# Substitutions in a minibinder against a JAB domain-containing protein

The target is a JAB domain-containing protein from Rhodanobacteraceae.

Target sequence: MTTQLKCTPQIIETTLRHLREGGEHDVETVVLWLGHATAEVTQITEAYRPDQVATFDRFHISSEAMRAVMAHLRKTRAKIVAQVHSHPREAFHSAADDEWAIVRHAGAHSLVVPNFAEDTTLNNFFDQVAAYELSSDDRWMHIELRTALKLEEP

Starting minibinder: KLSKKEKEELLKRYEKEYDEKEREYDKVEDKAKKSGDPPPNDPEREKVYRQMMKVMPAYIAAYFQ

All structures and binding outcomes here are computational predictions, and none has been measured.

## K54M

The substitution K54M, in the binder's second helix, is predicted to be harmless. Lys54 has no steady partner, whereas methionine rests against the target's Trp100. The added nonpolar contact brings no clear benefit, so the starting sequence remains the working design.

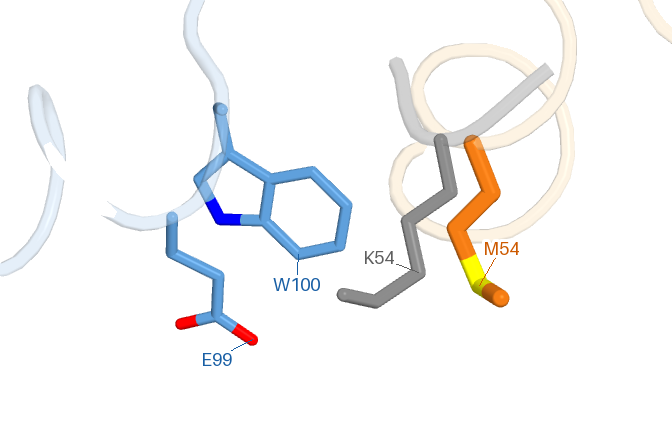
K54M beside target Glu99 and Trp100, with the old side chain in gray, the new one in orange and target residues in blue. These views use one predicted model apiece and draw its polar contacts as dashes; some don't hold up in repeat predictions, and the text doesn't count them.

## E15W

With E15W, in the first helix, predicted affinity is far lower. Glu15 lies against the target's Arg67 and forms a salt bridge with it, while the mutant cannot be placed confidently on the target. Trading a charge pair for a bulky neutral ring is a plausible cause. Glu15 stays.

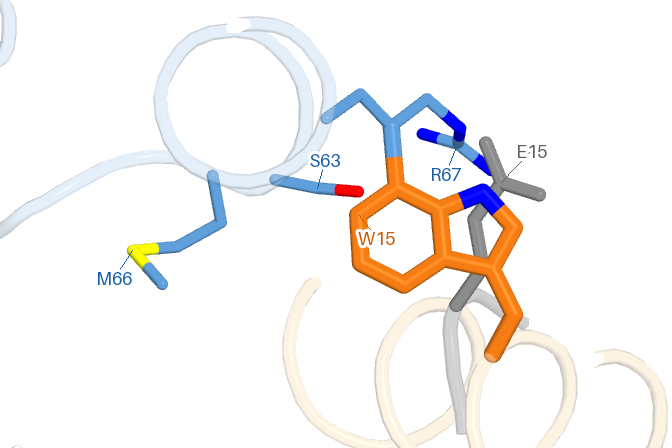
E15W with target Ser63, Met66 and Arg67.

## Y18E

The first-helix mutant Y18E is expected to be a much weaker binder. Tyr18 hydrogen-bonds to the backbone of target Ile61 and sits against Ser63 and Met66. With glutamate, no reliable pose emerges, perhaps because a charged group cannot replace a ring covering methionine. The tyrosine is retained.

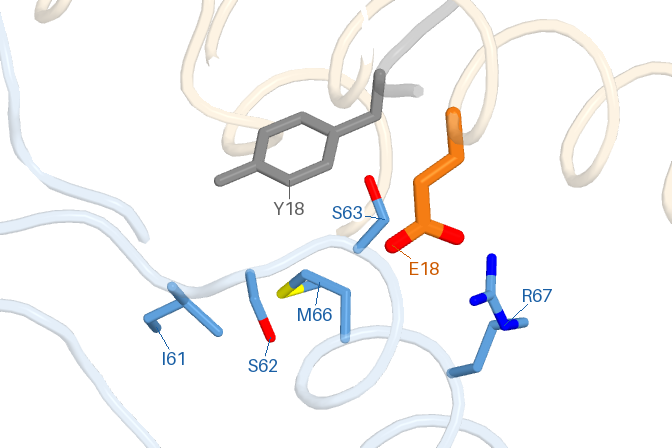
Y18E laid onto the earlier design's pose, with target Ile61, Ser62, Ser63, Met66 and Arg67.

## E46M

E46M, in the second helix, is predicted to diminish binding. Glu46 forms a salt bridge with target Arg58, but methionine finds no lasting partner. The pose shifts, and binder Glu22 loses its contacts with target His60 and Ser62. The bridge may therefore help position the whole binder, and Glu46 is kept.

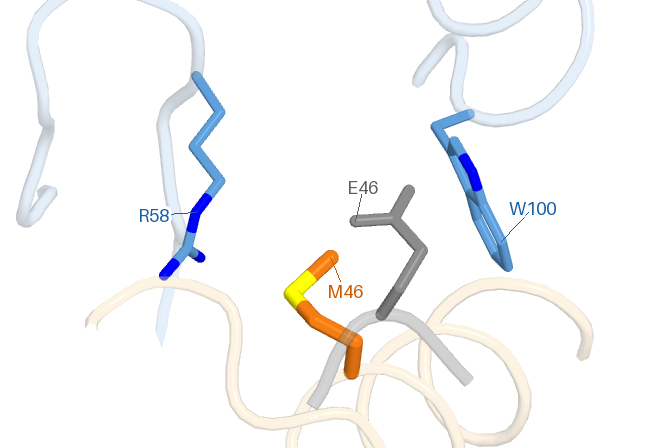
E46M with target Arg58 and Trp100.

## E15N

By the model, the E15N mutant is far less likely to bind, and it is set aside. Asparagine cannot reproduce the salt bridge to target Arg67, and the pose is again uncertain. Since a small polar residue fares as badly as tryptophan, lost charge is a likelier explanation than bulk.

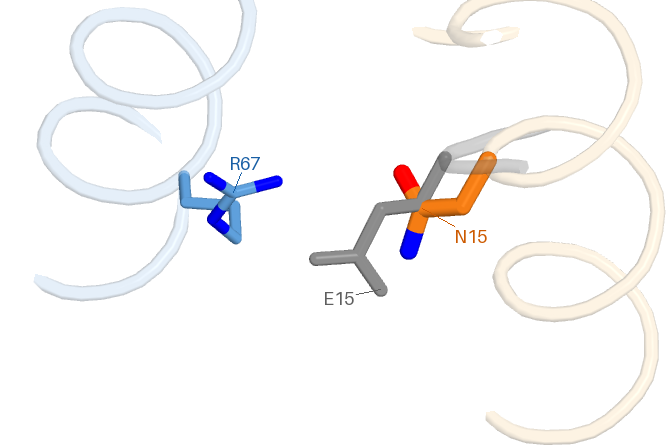
E15N laid onto the earlier design's pose, with target Arg67.

## F64N

F64N, at the binder's C-terminus, is predicted to boost binding. Phe64 simply leans on target Lys79. Asn64 hydrogen-bonds to Lys79 through its own backbone, and also bonds to the target's Ile80 backbone and His105. This site seems to reward hydrogen bonding over nonpolar bulk.

Elsewhere, binder Glu8 and Arg45 gain salt bridges to target Arg74 and Asp57, respectively. This mutant becomes the working design.

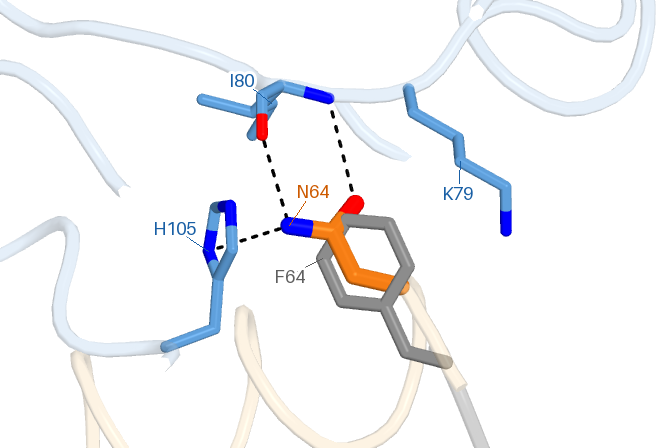
F64N with target Lys79, Ile80 and His105.

## L11F

The first-helix substitution L11F is predicted to be very harmful. Leu11 only grazes target Arg74, and phenylalanine makes no steady contact. The binder shifts, breaking the salt bridges from its Glu8 and Glu15 to target Arg74 and Arg67, although its Glu22 picks up Arg67. The harm appears to be indirect, and Leu11 stays.

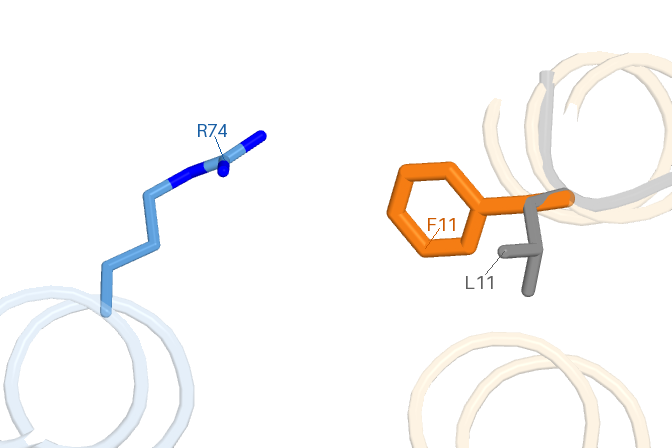
L11F with target Arg74, the old binder laid onto the new pose.

## N41W

Predicted affinity is lower with N41W, in the binder's loop. Asn41 hydrogen-bonds to target Arg58, while tryptophan spreads over Val53, Thr55 and Arg58. The pose moves and the first helix's salt bridges rearrange, with binder Glu8 losing target Arg74. The broader loop contact apparently does not repay these changes, and the mutant is dropped.

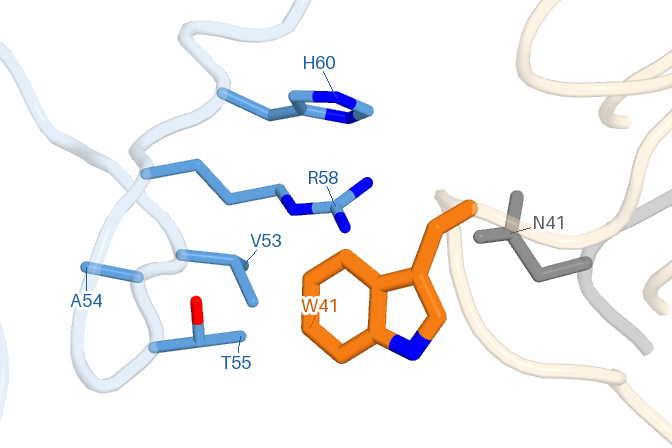
N41W with target Val53, Ala54, Thr55, Arg58 and His60, the old binder laid onto the new pose.

## Y49I and Y59F

Combining Y49I and Y59F in the second helix is expected to give a weaker binder. Ile49 still touches target Arg58 but lacks the tyrosine's hydrogen bond to the Phe59 backbone. Binder Phe59 keeps target Met70 and loses Met66. Either loss could matter, and neither substitution is carried forward.

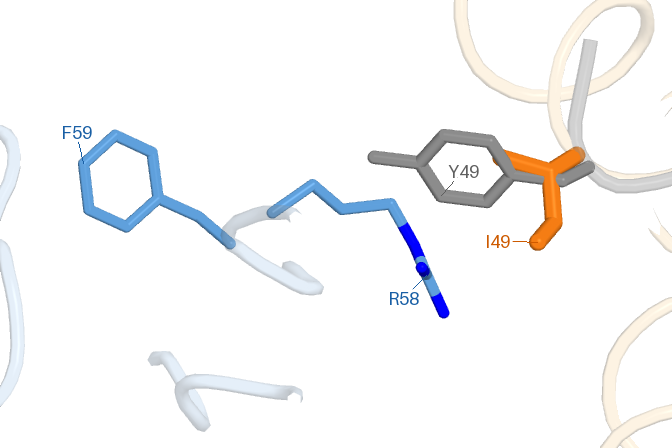
Y49I with target Arg58 and Phe59.

## P57R

P57R, in the second helix, is predicted to be helpful. Pro57 rests on target Ile102 and Arg104. Arginine stays against Arg104, despite their like charges, and hydrogen-bonds to the backbone of Glu99 and Ala101. Its long, donor-rich side chain probably suits those carbonyls, and removing proline may also relax the helix.

The pose shifts: binder Glu15 switches from target Arg67 to Arg74, and binder Tyr18 moves its hydrogen bond from the backbone of target Ile61 to that of Ser63. The working design now carries F64N and P57R.

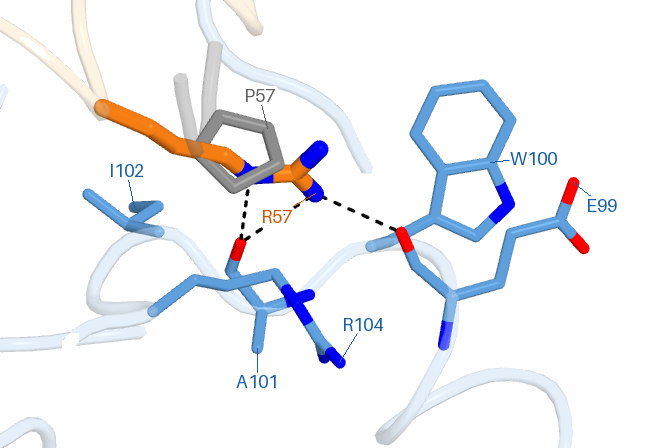
P57R with target Glu99, Trp100, Ala101, Ile102 and Arg104.

## Y59F

Alone, Y59F leaves predicted affinity about the same. Both rings cover target Met70 and Leu73, so the tyrosine's hydrogen bond to Arg74 seems dispensable. This casts suspicion on Y49I in the earlier pair, though the pose has changed since then. The working design keeps Tyr59.

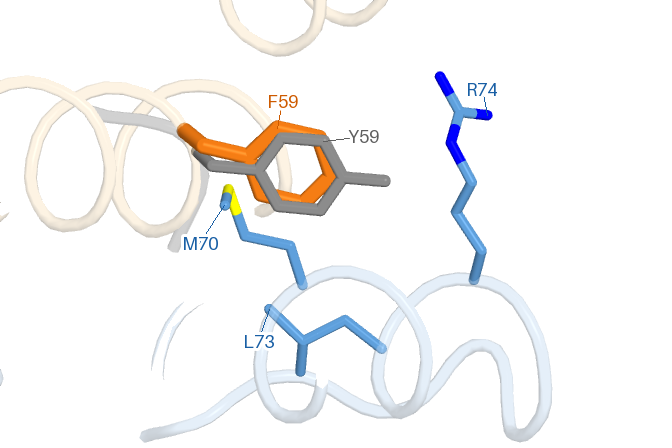
Y59F with target Met70, Leu73 and Arg74.

## Y63R

Y63R, near the end of the second helix, is predicted to be neutral and is not adopted. Tyr63 hydrogen-bonds to the backbone of target Leu73 and Arg74 and lies against Leu73 and Arg77. Arginine retains only the packing with Leu73. The contacts do not explain why these losses cost so little.

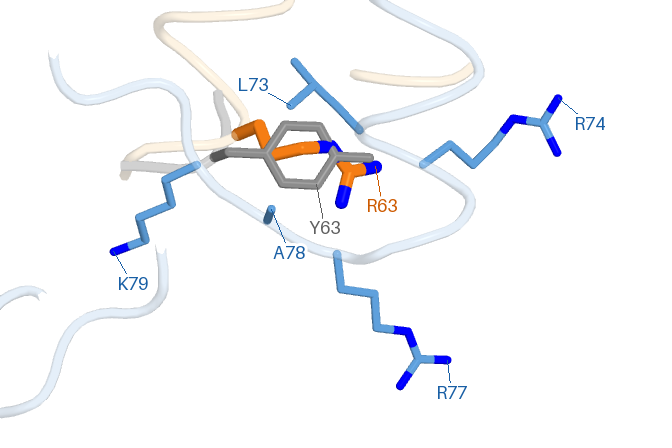
Y63R with target Leu73, Arg74, Arg77, Ala78 and Lys79.

## L11D and P40L

The mutant carrying L11D and P40L is less likely to bind, by the model, and is discarded. Unlike leucine, Asp11 settles against target Arg74 and pairs with Arg77, but binder Glu8, Glu15 and Tyr59 lose their bonds to Arg74. In the binder's loop, Leu40 gives up proline's contact with target Phe56. A new salt bridge is thus no guarantee of a gain.

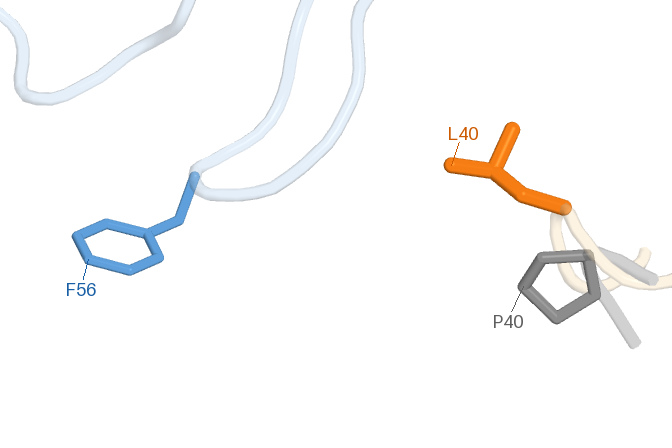
P40L with target Phe56.

## P40V

P40V is predicted to be harmless. Valine also loses target Phe56, suggesting that this contact matters little. That points toward L11D in the previous mutant, although valine is not leucine and the case remains open. Pro40 stays.

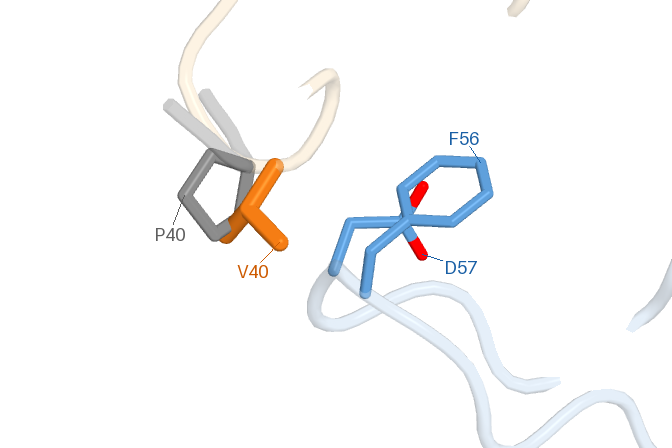
P40V with target Phe56 and Asp57.

## Y18F

The Y18F mutant is expected to bind about as well as the working design, which stays unchanged. Phenylalanine loses the hydrogen bond to the backbone of target Ser63 but packs against Ser63, Met66, Arg67 and Met70. Set beside Y18E, this suggests that the ring matters more than the hydroxyl.

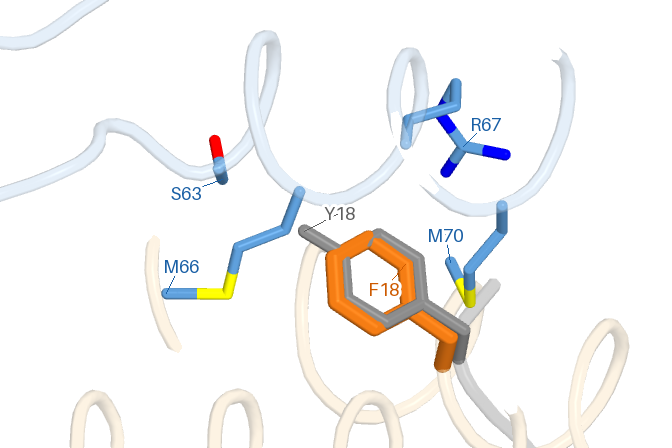
Y18F with target Ser63, Met66, Arg67 and Met70.

## Y18E and Y59Q

Together, Y18E and Y59Q are predicted to diminish binding sharply. Glu18 contacts target Ser63 and Met66 but no longer Arg67 or Met70, while binder Gln59 keeps Met70 and loses Leu73 and Arg74. The pose shifts, and binder Glu15 and Glu22 lose their salt bridges. Stripping both rings from a methionine-rich surface probably explains the drop, though their shares cannot be separated. Both tyrosines stay.

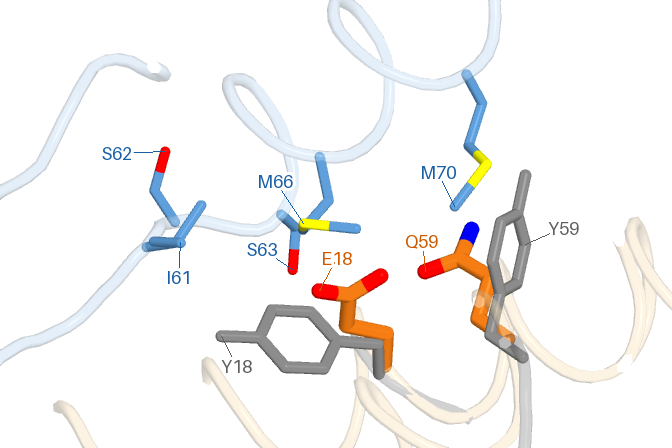
Y18E and Y59Q with target Ile61, Ser62, Ser63, Met66 and Met70, the old binder laid onto the new pose.

## E22D

Predicted affinity holds steady with E22D, in the first helix. Aspartate preserves glutamate's salt bridge to target Arg67, so a shorter side chain seems acceptable when the charge remains. The working design retains Glu22.

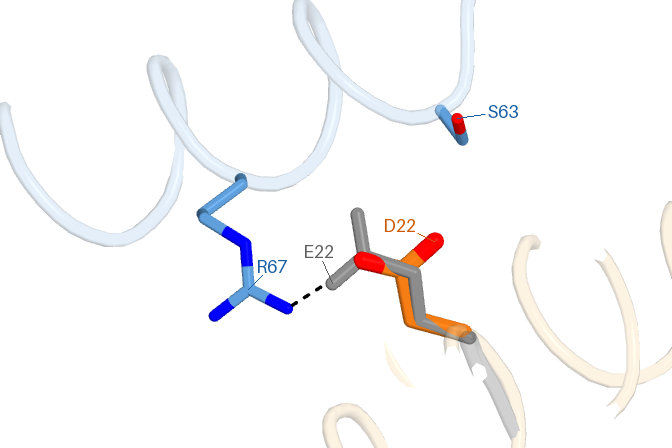
E22D with target Ser63 and Arg67.

## N41F

By the model, N41F makes binding neither more nor less likely. In the current pose Asn41 only brushes target Phe56 and Asp57, and phenylalanine has no steady partner. As with tryptophan earlier, an aromatic ring here offers no predicted advantage, and it is not kept.

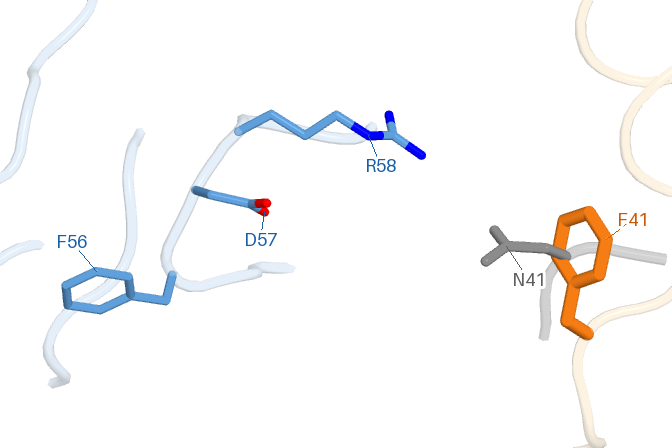
N41F with target Phe56, Asp57 and Arg58.

## M53F and Y63N

The mutant with M53F and Y63N, both in the second helix, is expected to be a stronger binder. Met53 touches target Ile61 and Met66, and phenylalanine extends that coverage to Trp100 and Ile102. Binder Asn63 exchanges the tyrosine's contacts for a hydrogen bond to the backbone of target Ala78.

Fuller hydrophobic packing and the new polar contact could each contribute, but neither is tested alone. Both substitutions enter the working design, even though binder Glu8 loses its bridge to target Arg74.

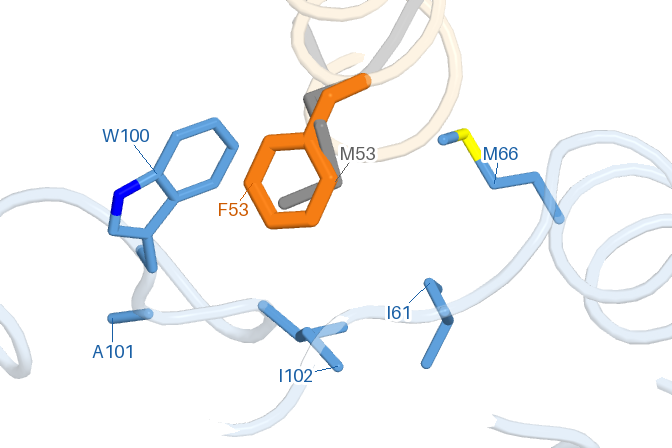
M53F with target Ile61, Met66, Trp100, Ala101 and Ile102.

## The design with M53F, P57R, Y63N and F64N

The best design overall carries these four substitutions. It has a confidently modelled interface, and its predicted affinity is far higher than that of the starting minibinder.

Final sequence: KLSKKEKEELLKRYEKEYDEKEREYDKVEDKAKKSGDPPPNDPEREKVYRQMFKVMRAYIAANNQ

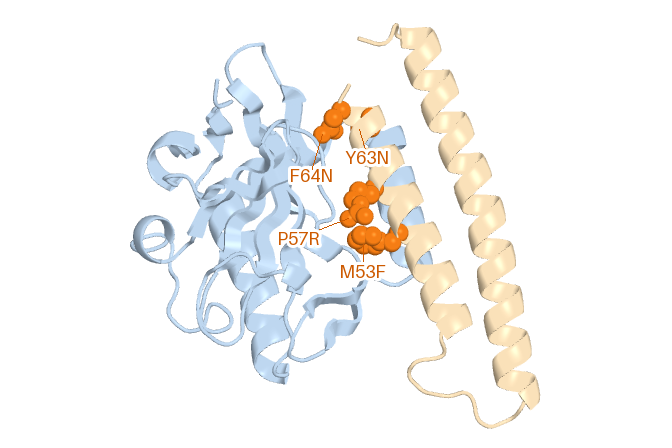
The final complex, with the target in pale blue, the binder in pale orange and side chains that differ from the start as orange spheres.

## What this target wants from a binder

The predictions favor a nonpolar center. Binder Tyr18, Tyr49, Phe53, Met56 and Tyr59 cover a target surface formed by Ile61, Met66, Met70, Leu73, Trp100 and Ile102. Aromatic rings suit positions 18 and 59, where either hydroxyl can be spared individually.

Beside this center, they favor acidic residues facing the target's arginines: binder Glu15 pairs with Arg74, and binder Asp19 and Glu22 pair with Arg67. Where the target offers backbone groups, they favor hydrogen-bonding side chains, namely arginine at binder position 57 and asparagine at 64. Binder Asn63 and Phe53 are supported only as a pair.

The predictions argue against neutralizing binder Glu15 or, in the starting pose, Glu46, against glutamate in place of the ring at 18, and against phenylalanine at 11. Nonpolar substitutions at binder loop positions 40 and 41 bring no predicted gain.